Side-chain replacements in a nanobody against an LpdD-like protein

The target is an LpdD-like chaperone-like domain-containing protein from Bacillota, or possibly one domain of it: MFRIGFVDTLPGKEPIYLTMNAESIRRVEACAGTGRHVVRAAATVTPDGVIVELLGGERPHVGAVALGMPRPSLEDPSRVSSNVAVVPVLGHKDDEVARPAAARAAQELNRIVVVVAGLHVDRAGPDDIKLLVKNAGTALDRLIELVRQASGGSAC

The starting binder is a 119-residue nanobody: QVQLQESGGGLVQAGGSLRLSCAASGSTSSIYRMGWYRQAPGKLRELVAAIYSDGVTIYADSVKGRFTISRDNAKNTVYLQMNSLKAEDTAVYYCNARSSEGGSYFFYWGQGTQVTVSS

The predicted pose of the binder on its target:
Amino acid sequence: MFRIGFVDTLPGKEPIYLTMNAESIRRVEACAGTGRHVVRAAATVTPDGVIVELLGGERPHVGAVALGMPRPSLEDPSRVSSNVAVVPVLGHKDDEVARPAAARAAQELNRIVVVVAGLHVDRAGPDDIKLLVKNAGTALDRLIELVRQASGGSAC
Amino acid sequence: QVQLQESGGGLVQAGGSLRLSCAASGSTSSIYRMGWYRQAPGKLRELVAAIYSDGVTIYADSVKGRFTISRDNAKNTVYLQMNSLKAEDTAVYYCNARSSEGGSYFFYWGQGTQVTVSS
Repeated sequence: MFRIGFVDTLPGKEPIYLTMNAESIRRVEACAGTGRHVVRAAATVTPDGVIVELLGGERPHVGAVALGMPRPSLEDPSRVSSNVAVVPVLGHKDDEVARPAAARAAQELNRIVVVVAGLHVDRAGPDDIKLLVKNAGTALDRLIELVRQASGGSAC
Repeated sequence: QVQLQESGGGLVQAGGSLRLSCAASGSTSSIYRMGWYRQAPGKLRELVAAIYSDGVTIYADSVKGRFTISRDNAKNTVYLQMNSLKAEDTAVYYCNARSSEGGSYFFYWGQGTQVTVSS
């Protein structure tokens, strides 16, 4: 029923369109969490697409790249869905973060989105992973709101 | 997963107040944001207010200064205190929760509660 990566339980929501100053490139960023669990989401916003970095923990790195491509939903063409292509870096599981982030951002912004993800905490237990994923959700959520705005900014 | 139950809607005179509640149950530990949206007939659903798990709040411009969102973390419940209500605040109010778990994002919605402001 729902796609892995982004699930909205109220289908039929209208597409969200990006509002931009004409032809400008701008930078926005947002953060969530503290200490060794901080996640930073940063975007370079262009007229045609958005480049996103989703980095954090003790050793931010390049762990995966995901390309999100918006398309009309097959179930309801008035809604936006997405296709995602993912390239993981050997030895990293950041594709499990990059893919859903790209899917969500492409759908919410109705734009092509590239996400580079790299989140790491040394000797991570299950609680560390849950907190990093939660903080990534918060940071991405805030970043998307900043992208929708017409000006640059920071929520760090 | 997550179920949301709204309460507190009803009929109120313009200038009056209401307090909405939304209790979350199920897998609530990964919720990073809860909030309220509203939808009047023939209009798109719009954000009213939201609160992140770290306490940061956001508000629509149309309700700033009149509405206050708050959270009781122990009860996984958010509240919307609505003061100085106007006829244009009449809508169905929906609770929303956003979670990030297992490499996925989930947006959950309640069934809605009607708020009607009479002049």

The site centers on a helical surface of the target, where P100, A101, V133 and G137 lie among charged residues such as R104, K134, D141 and R142. All three nanobody CDR loops reach it, and CDR3 also runs along the target's N-terminal stretch. Numbering is sequential along each chain, without an antibody scheme.

All structures and binding changes here are computed, not measured in the lab. Each variant is compared with the reference, the best design up to that point.

What does D54E/F107K do to the starting nanobody? D54 in CDR2 forms a salt bridge with target R142, while F107 in CDR3 lies against target F6, D8, R104 and E108. Predicted affinity is much lower, and no reliable pose emerges. Lysine may be unwelcome beside target R104, but either replacement could be responsible.

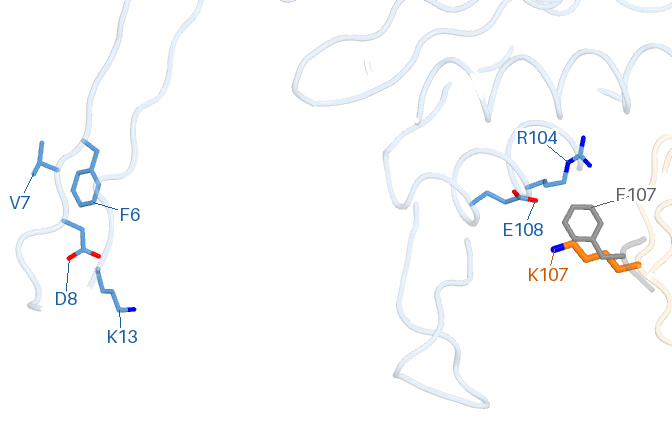
F107K near target F6, D8, R104 and E108, with the old side chain gray, the new one orange and target residues blue. In every panel, a dashed line is a polar contact in that particular model; the discussion ignores those that don't recur across predictions.

How does S104T fare? This CDR3 serine rests against target G5. The variant is a poorer predicted binder. The pose shifts, threonine only grazes target P100, and binder Y105 loses its backbone hydrogen bonds to target G5 and V7. The added branch probably disturbs that backbone pairing.

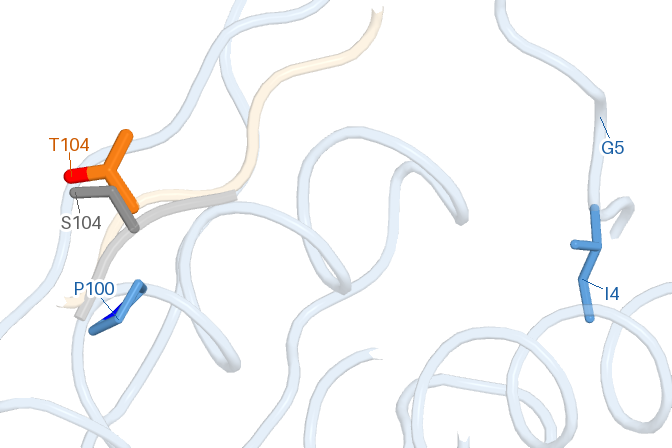
S104T with target I4, G5 and P100.

What about S100F? In CDR3, S100 touches target V133 and hydrogen-bonds to its backbone. The replacement is expected to hurt badly, and the model cannot place the binder with confidence. A rigid ring may be too bulky here.

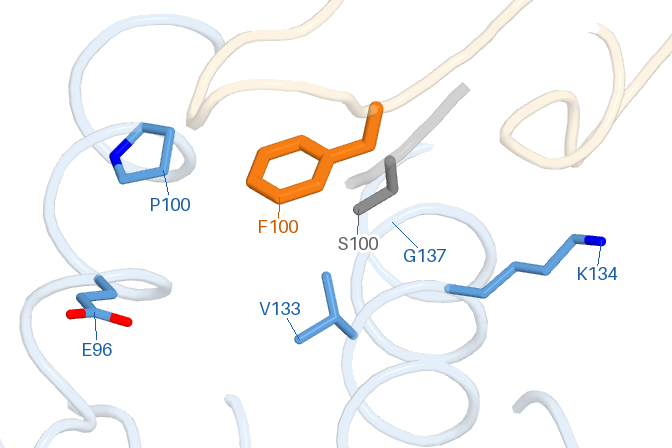
S100F with target P100, V133, K134 and G137.

What happens with D54S, at the CDR2 aspartate paired with target R142? Predicted affinity falls sharply, with no dependable pose. Serine cannot form a salt bridge, which suggests that this charge pair helps anchor the binder.

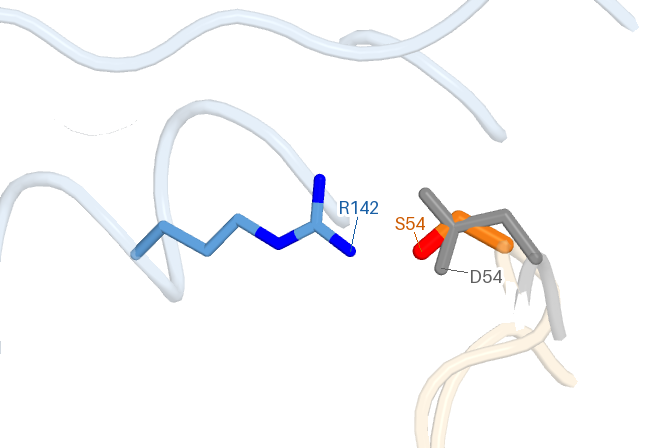
D54S and target R142, with the variant laid onto the earlier design's pose.

How does S100M/F107D compare? It changes the CDR3 serine on target V133 and the phenylalanine spanning target F6, D8, R104 and E108. This is a better predicted binder and becomes the reference. In a shifted pose, M100 lies against target P100 and V133, and D107 forms a salt bridge with target R104, despite the like charge of E108 nearby. Binder R98 also pairs with that glutamate. Flexible methionine may fit where a ring did not, although neither replacement can be credited separately.

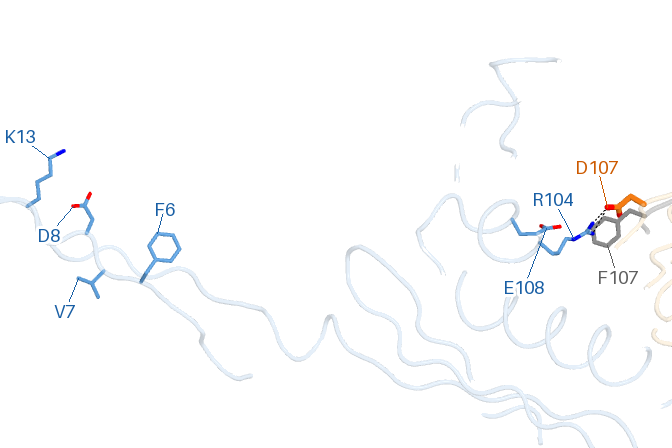
F107D with target F6, D8, R104 and E108.

What comes of I31Y/R98Y? I31 in CDR1 makes a backbone hydrogen bond to target K134, and R98 in CDR3 pairs with target E108 and D141, close to the positive R104. The combination is expected to hurt greatly and yields no trustworthy pose. Crowding by either new ring is possible, but there are no contacts to confirm it.

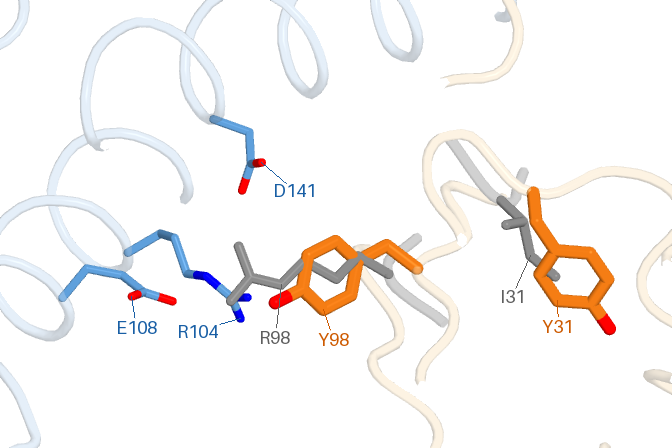
R98Y and I31Y with target R104, E108 and D141, the variant laid onto the earlier design's pose.

What is the effect of Y32F? This CDR1 tyrosine lies across target K134, G137, T138 and D141. Predicted affinity is higher, and the variant becomes the reference. Phenylalanine keeps the same contacts. The tyrosine had already lost its hydrogen bonds to the target in the pose shift, so the gain may come from removing an unpaired hydroxyl.

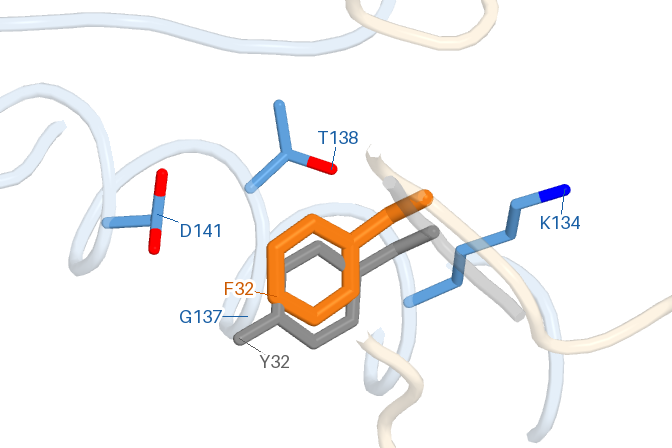
Y32F with target K134, G137, T138 and D141.

Where does R33V lead? R33 in CDR1 forms salt bridges with target D141 and E145. The result is a poorer predicted binder. Valine scarcely reaches D141, and a new hydrogen bond from binder Y105 to that residue apparently cannot make up for the lost charge pairs.

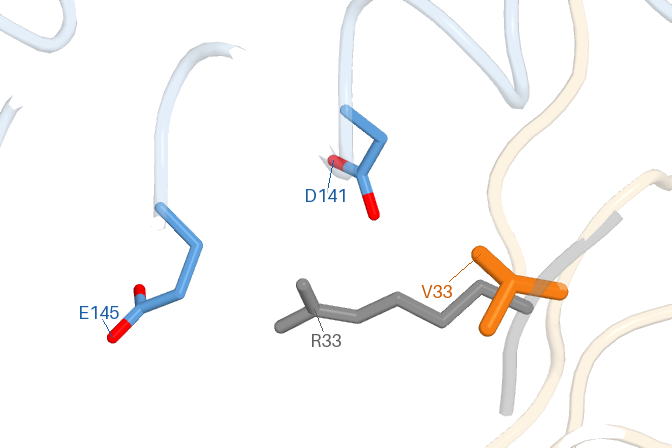
R33V with target D141 and E145.

And I31V, at the CDR1 residue whose backbone bonds to target K134? Predicted affinity is essentially unchanged, so the reference keeps isoleucine. The hydrogen bond survives, as is reasonable for a contact made by the main chain.

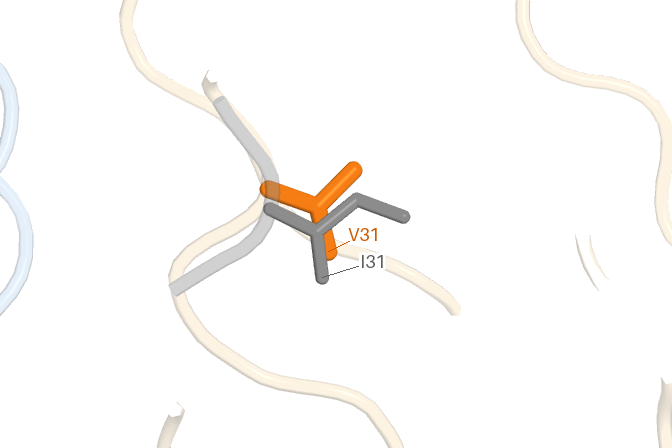
I31V, with no target residue close enough to be drawn.

What does R33V/M100I bring? Binder R33 pairs with target D141 and E145, and M100 covers target P100 and V133. The pair is expected to hurt. V33 again has little contact, while I100 touches target V133 and G137. Since R33V is unfavorable alone, this says little about isoleucine.

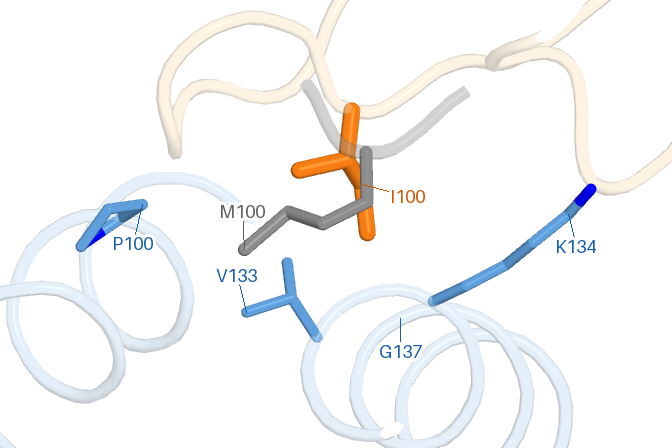
M100I with target P100, V133, K134 and G137.

How does R98W/D107Q turn out? Both are charged CDR3 positions, with R98 paired to target E108 and D141, and D107 to target R104. The variant is a far poorer predicted binder. Tryptophan leans on R104, and glutamine finds no consistent partner. Losing the salt bridges at both positions, adding a bulky ring, or both could explain the drop.

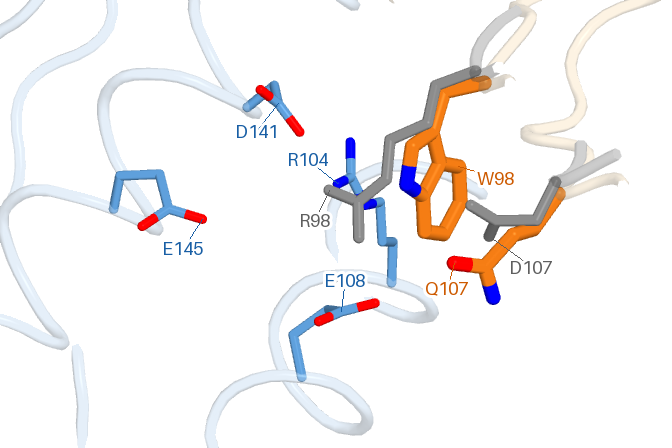
R98W and D107Q with target R104, E108, D141 and E145.

What follows from Y52E/S104L? Y52 in CDR2 covers target T138, D141 and R142 and hydrogen-bonds to D141, whereas binder S104 now only brushes target P100. Predicted affinity is far lower, without a credible pose. Glutamate removes the ring and could repel D141, though the leucine may contribute too.

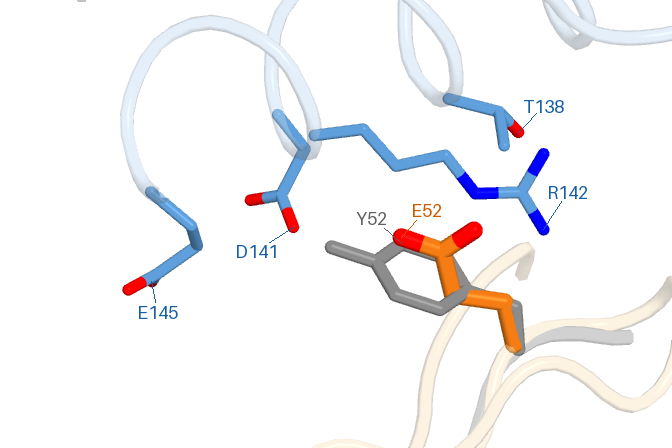
Y52E with target T138, D141, R142 and E145, the variant laid onto the earlier design's pose.

What of F32W, at the CDR1 ring resting on target K134, G137, T138 and D141? It is expected to hurt severely, and no convincing complex forms in the model. The flat patch over G137 probably accommodates a single ring more easily than tryptophan's fused pair.

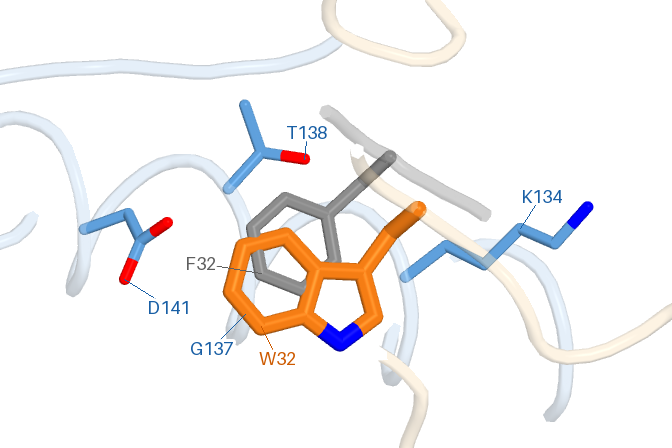
F32W with target K134, G137, T138 and D141.

How does Y52Q/S104V perform? It replaces the CDR2 ring on target T138, D141 and R142 and the serine just reaching target P100. Predicted affinity is lower. Glutamine still touches T138 and hydrogen-bonds to R142, and valine makes little contact. However, both Q52 and binder R33 lose touch with D141, which may account for the decline.

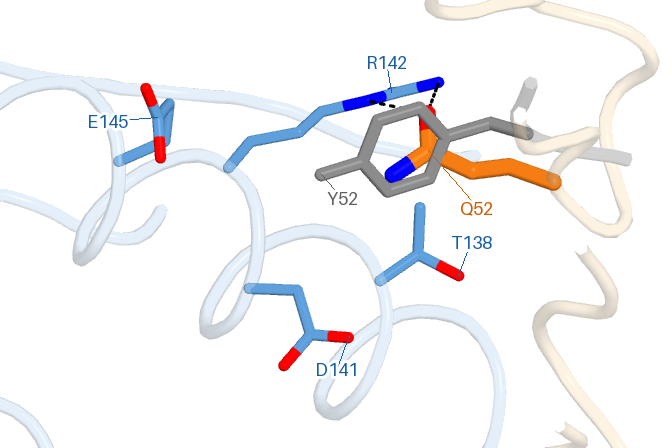
Y52Q with target T138, D141, R142 and E145.

What difference does R98S make? This CDR3 arginine pairs with target E108 and D141 while sitting near target R104. The variant is about as good a predicted binder, and the reference stands. Serine hardly touches R104, so relief from repulsion may offset the lost salt bridges. This hints that the earlier R98Y and R98W variants suffer from ring bulk or their accompanying replacements, rather than simply from losing arginine.

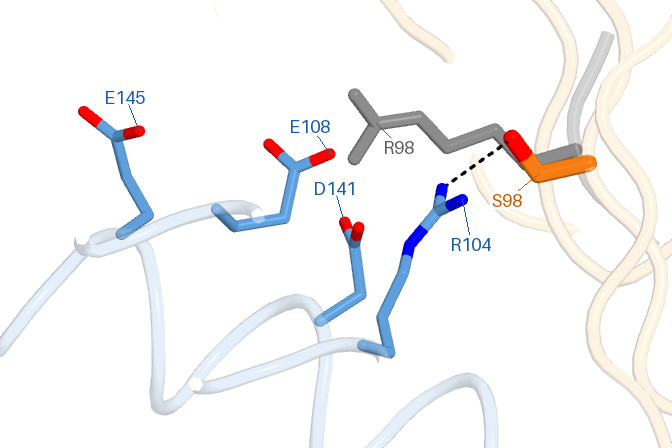
R98S with target R104, E108, D141 and E145.

What results from S29T/Y52F? S29 in CDR1 makes a backbone hydrogen bond to target K134, and Y52 lies on target T138 and R142 while bonding to D141. The pair is expected to make little difference and is not carried forward. T29 has no lasting contact, and F52 retains T138 and R142 but loses D141. The hydroxyl seems dispensable, at least in this combination.

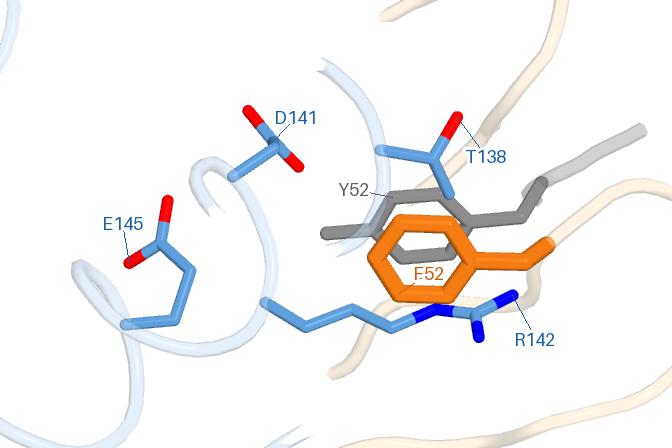
Y52F with target T138, D141, R142 and E145.

What does Y52V do at that same ring over target T138, D141 and R142? It makes a much poorer predicted binder, with no reliable placement. Taken with the other replacements here, this suggests that the position needs a broad side chain and that valine is too short to cover the surface.

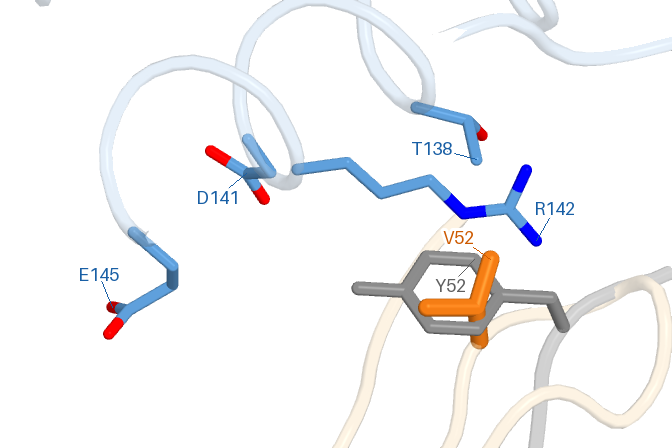
Y52V with target T138, D141, R142 and E145.

What happens with S53D/G103M? S53 in CDR2 only skims target K134, and G103 in CDR3 makes faint contact with target E96 and P100. The combination is expected to help and becomes the reference. The pose shifts, D53 forms a salt bridge with K134, and M103 nestles among target V97, P100, A101, V133, A136 and G137, while CDR1 gives up its contacts with K134. Charge pairing and filling a nonpolar hollow are both plausible gains, but their shares are unknown.

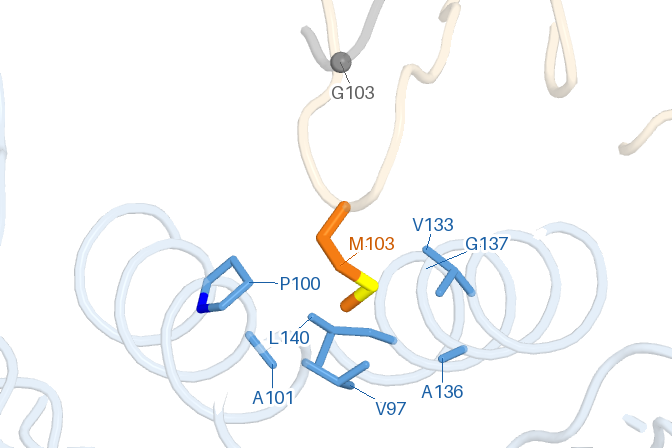
G103M with target V97, P100, A101, V133, A136 and G137, the old binder laid onto the new pose.

The best design overall carries Y32F/S53D/S100M/G103M/F107D and is a far better predicted binder than the start, with a confidently modelled interface: QVQLQESGGGLVQAGGSLRLSCAASGSTSSIFRMGWYRQAPGKLRELVAAIYDDGVTIYADSVKGRFTISRDNAKNTVYLQMNSLKAEDTAVYYCNARSMEGMSYFDYWGQGTQVTVSS

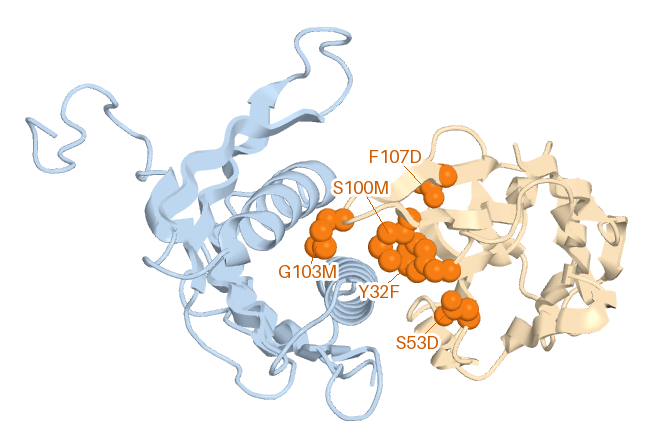
The whole final complex, with the target pale blue, the binder pale orange and side chains that differ from the start as orange spheres.

For this target, the predictions favor nonpolar side chains on the helical surface, surrounded by complementary charges. Binder F32 and Y52 supply single aromatic rings around target T138 and D141, with phenylalanine apparently acceptable at 52 as well. Flexible M100 lies against target K134 and G137, and M103 fills the hollow between V97 and A136, although each methionine arrives with another replacement.

Among the charges, the predictions favor binder R33 facing target D141 and E145, D54 facing R142 and, less certainly, D53 facing K134. Binder R98 forms salt bridges too, yet serine does about as well in the earlier pose. D107 belongs to a favorable pair of replacements but makes no steady contact in the final pose, so its own value is uncertain.

The replacements to avoid, on these predictions, are those that remove the charge at binder positions 33 or 54, shrink the ring at 52, enlarge the ring at 32 or put phenylalanine at 100. Rings at 98 and side chains larger than serine at 104 also appear only in poorer predicted binders, though mostly alongside other changes.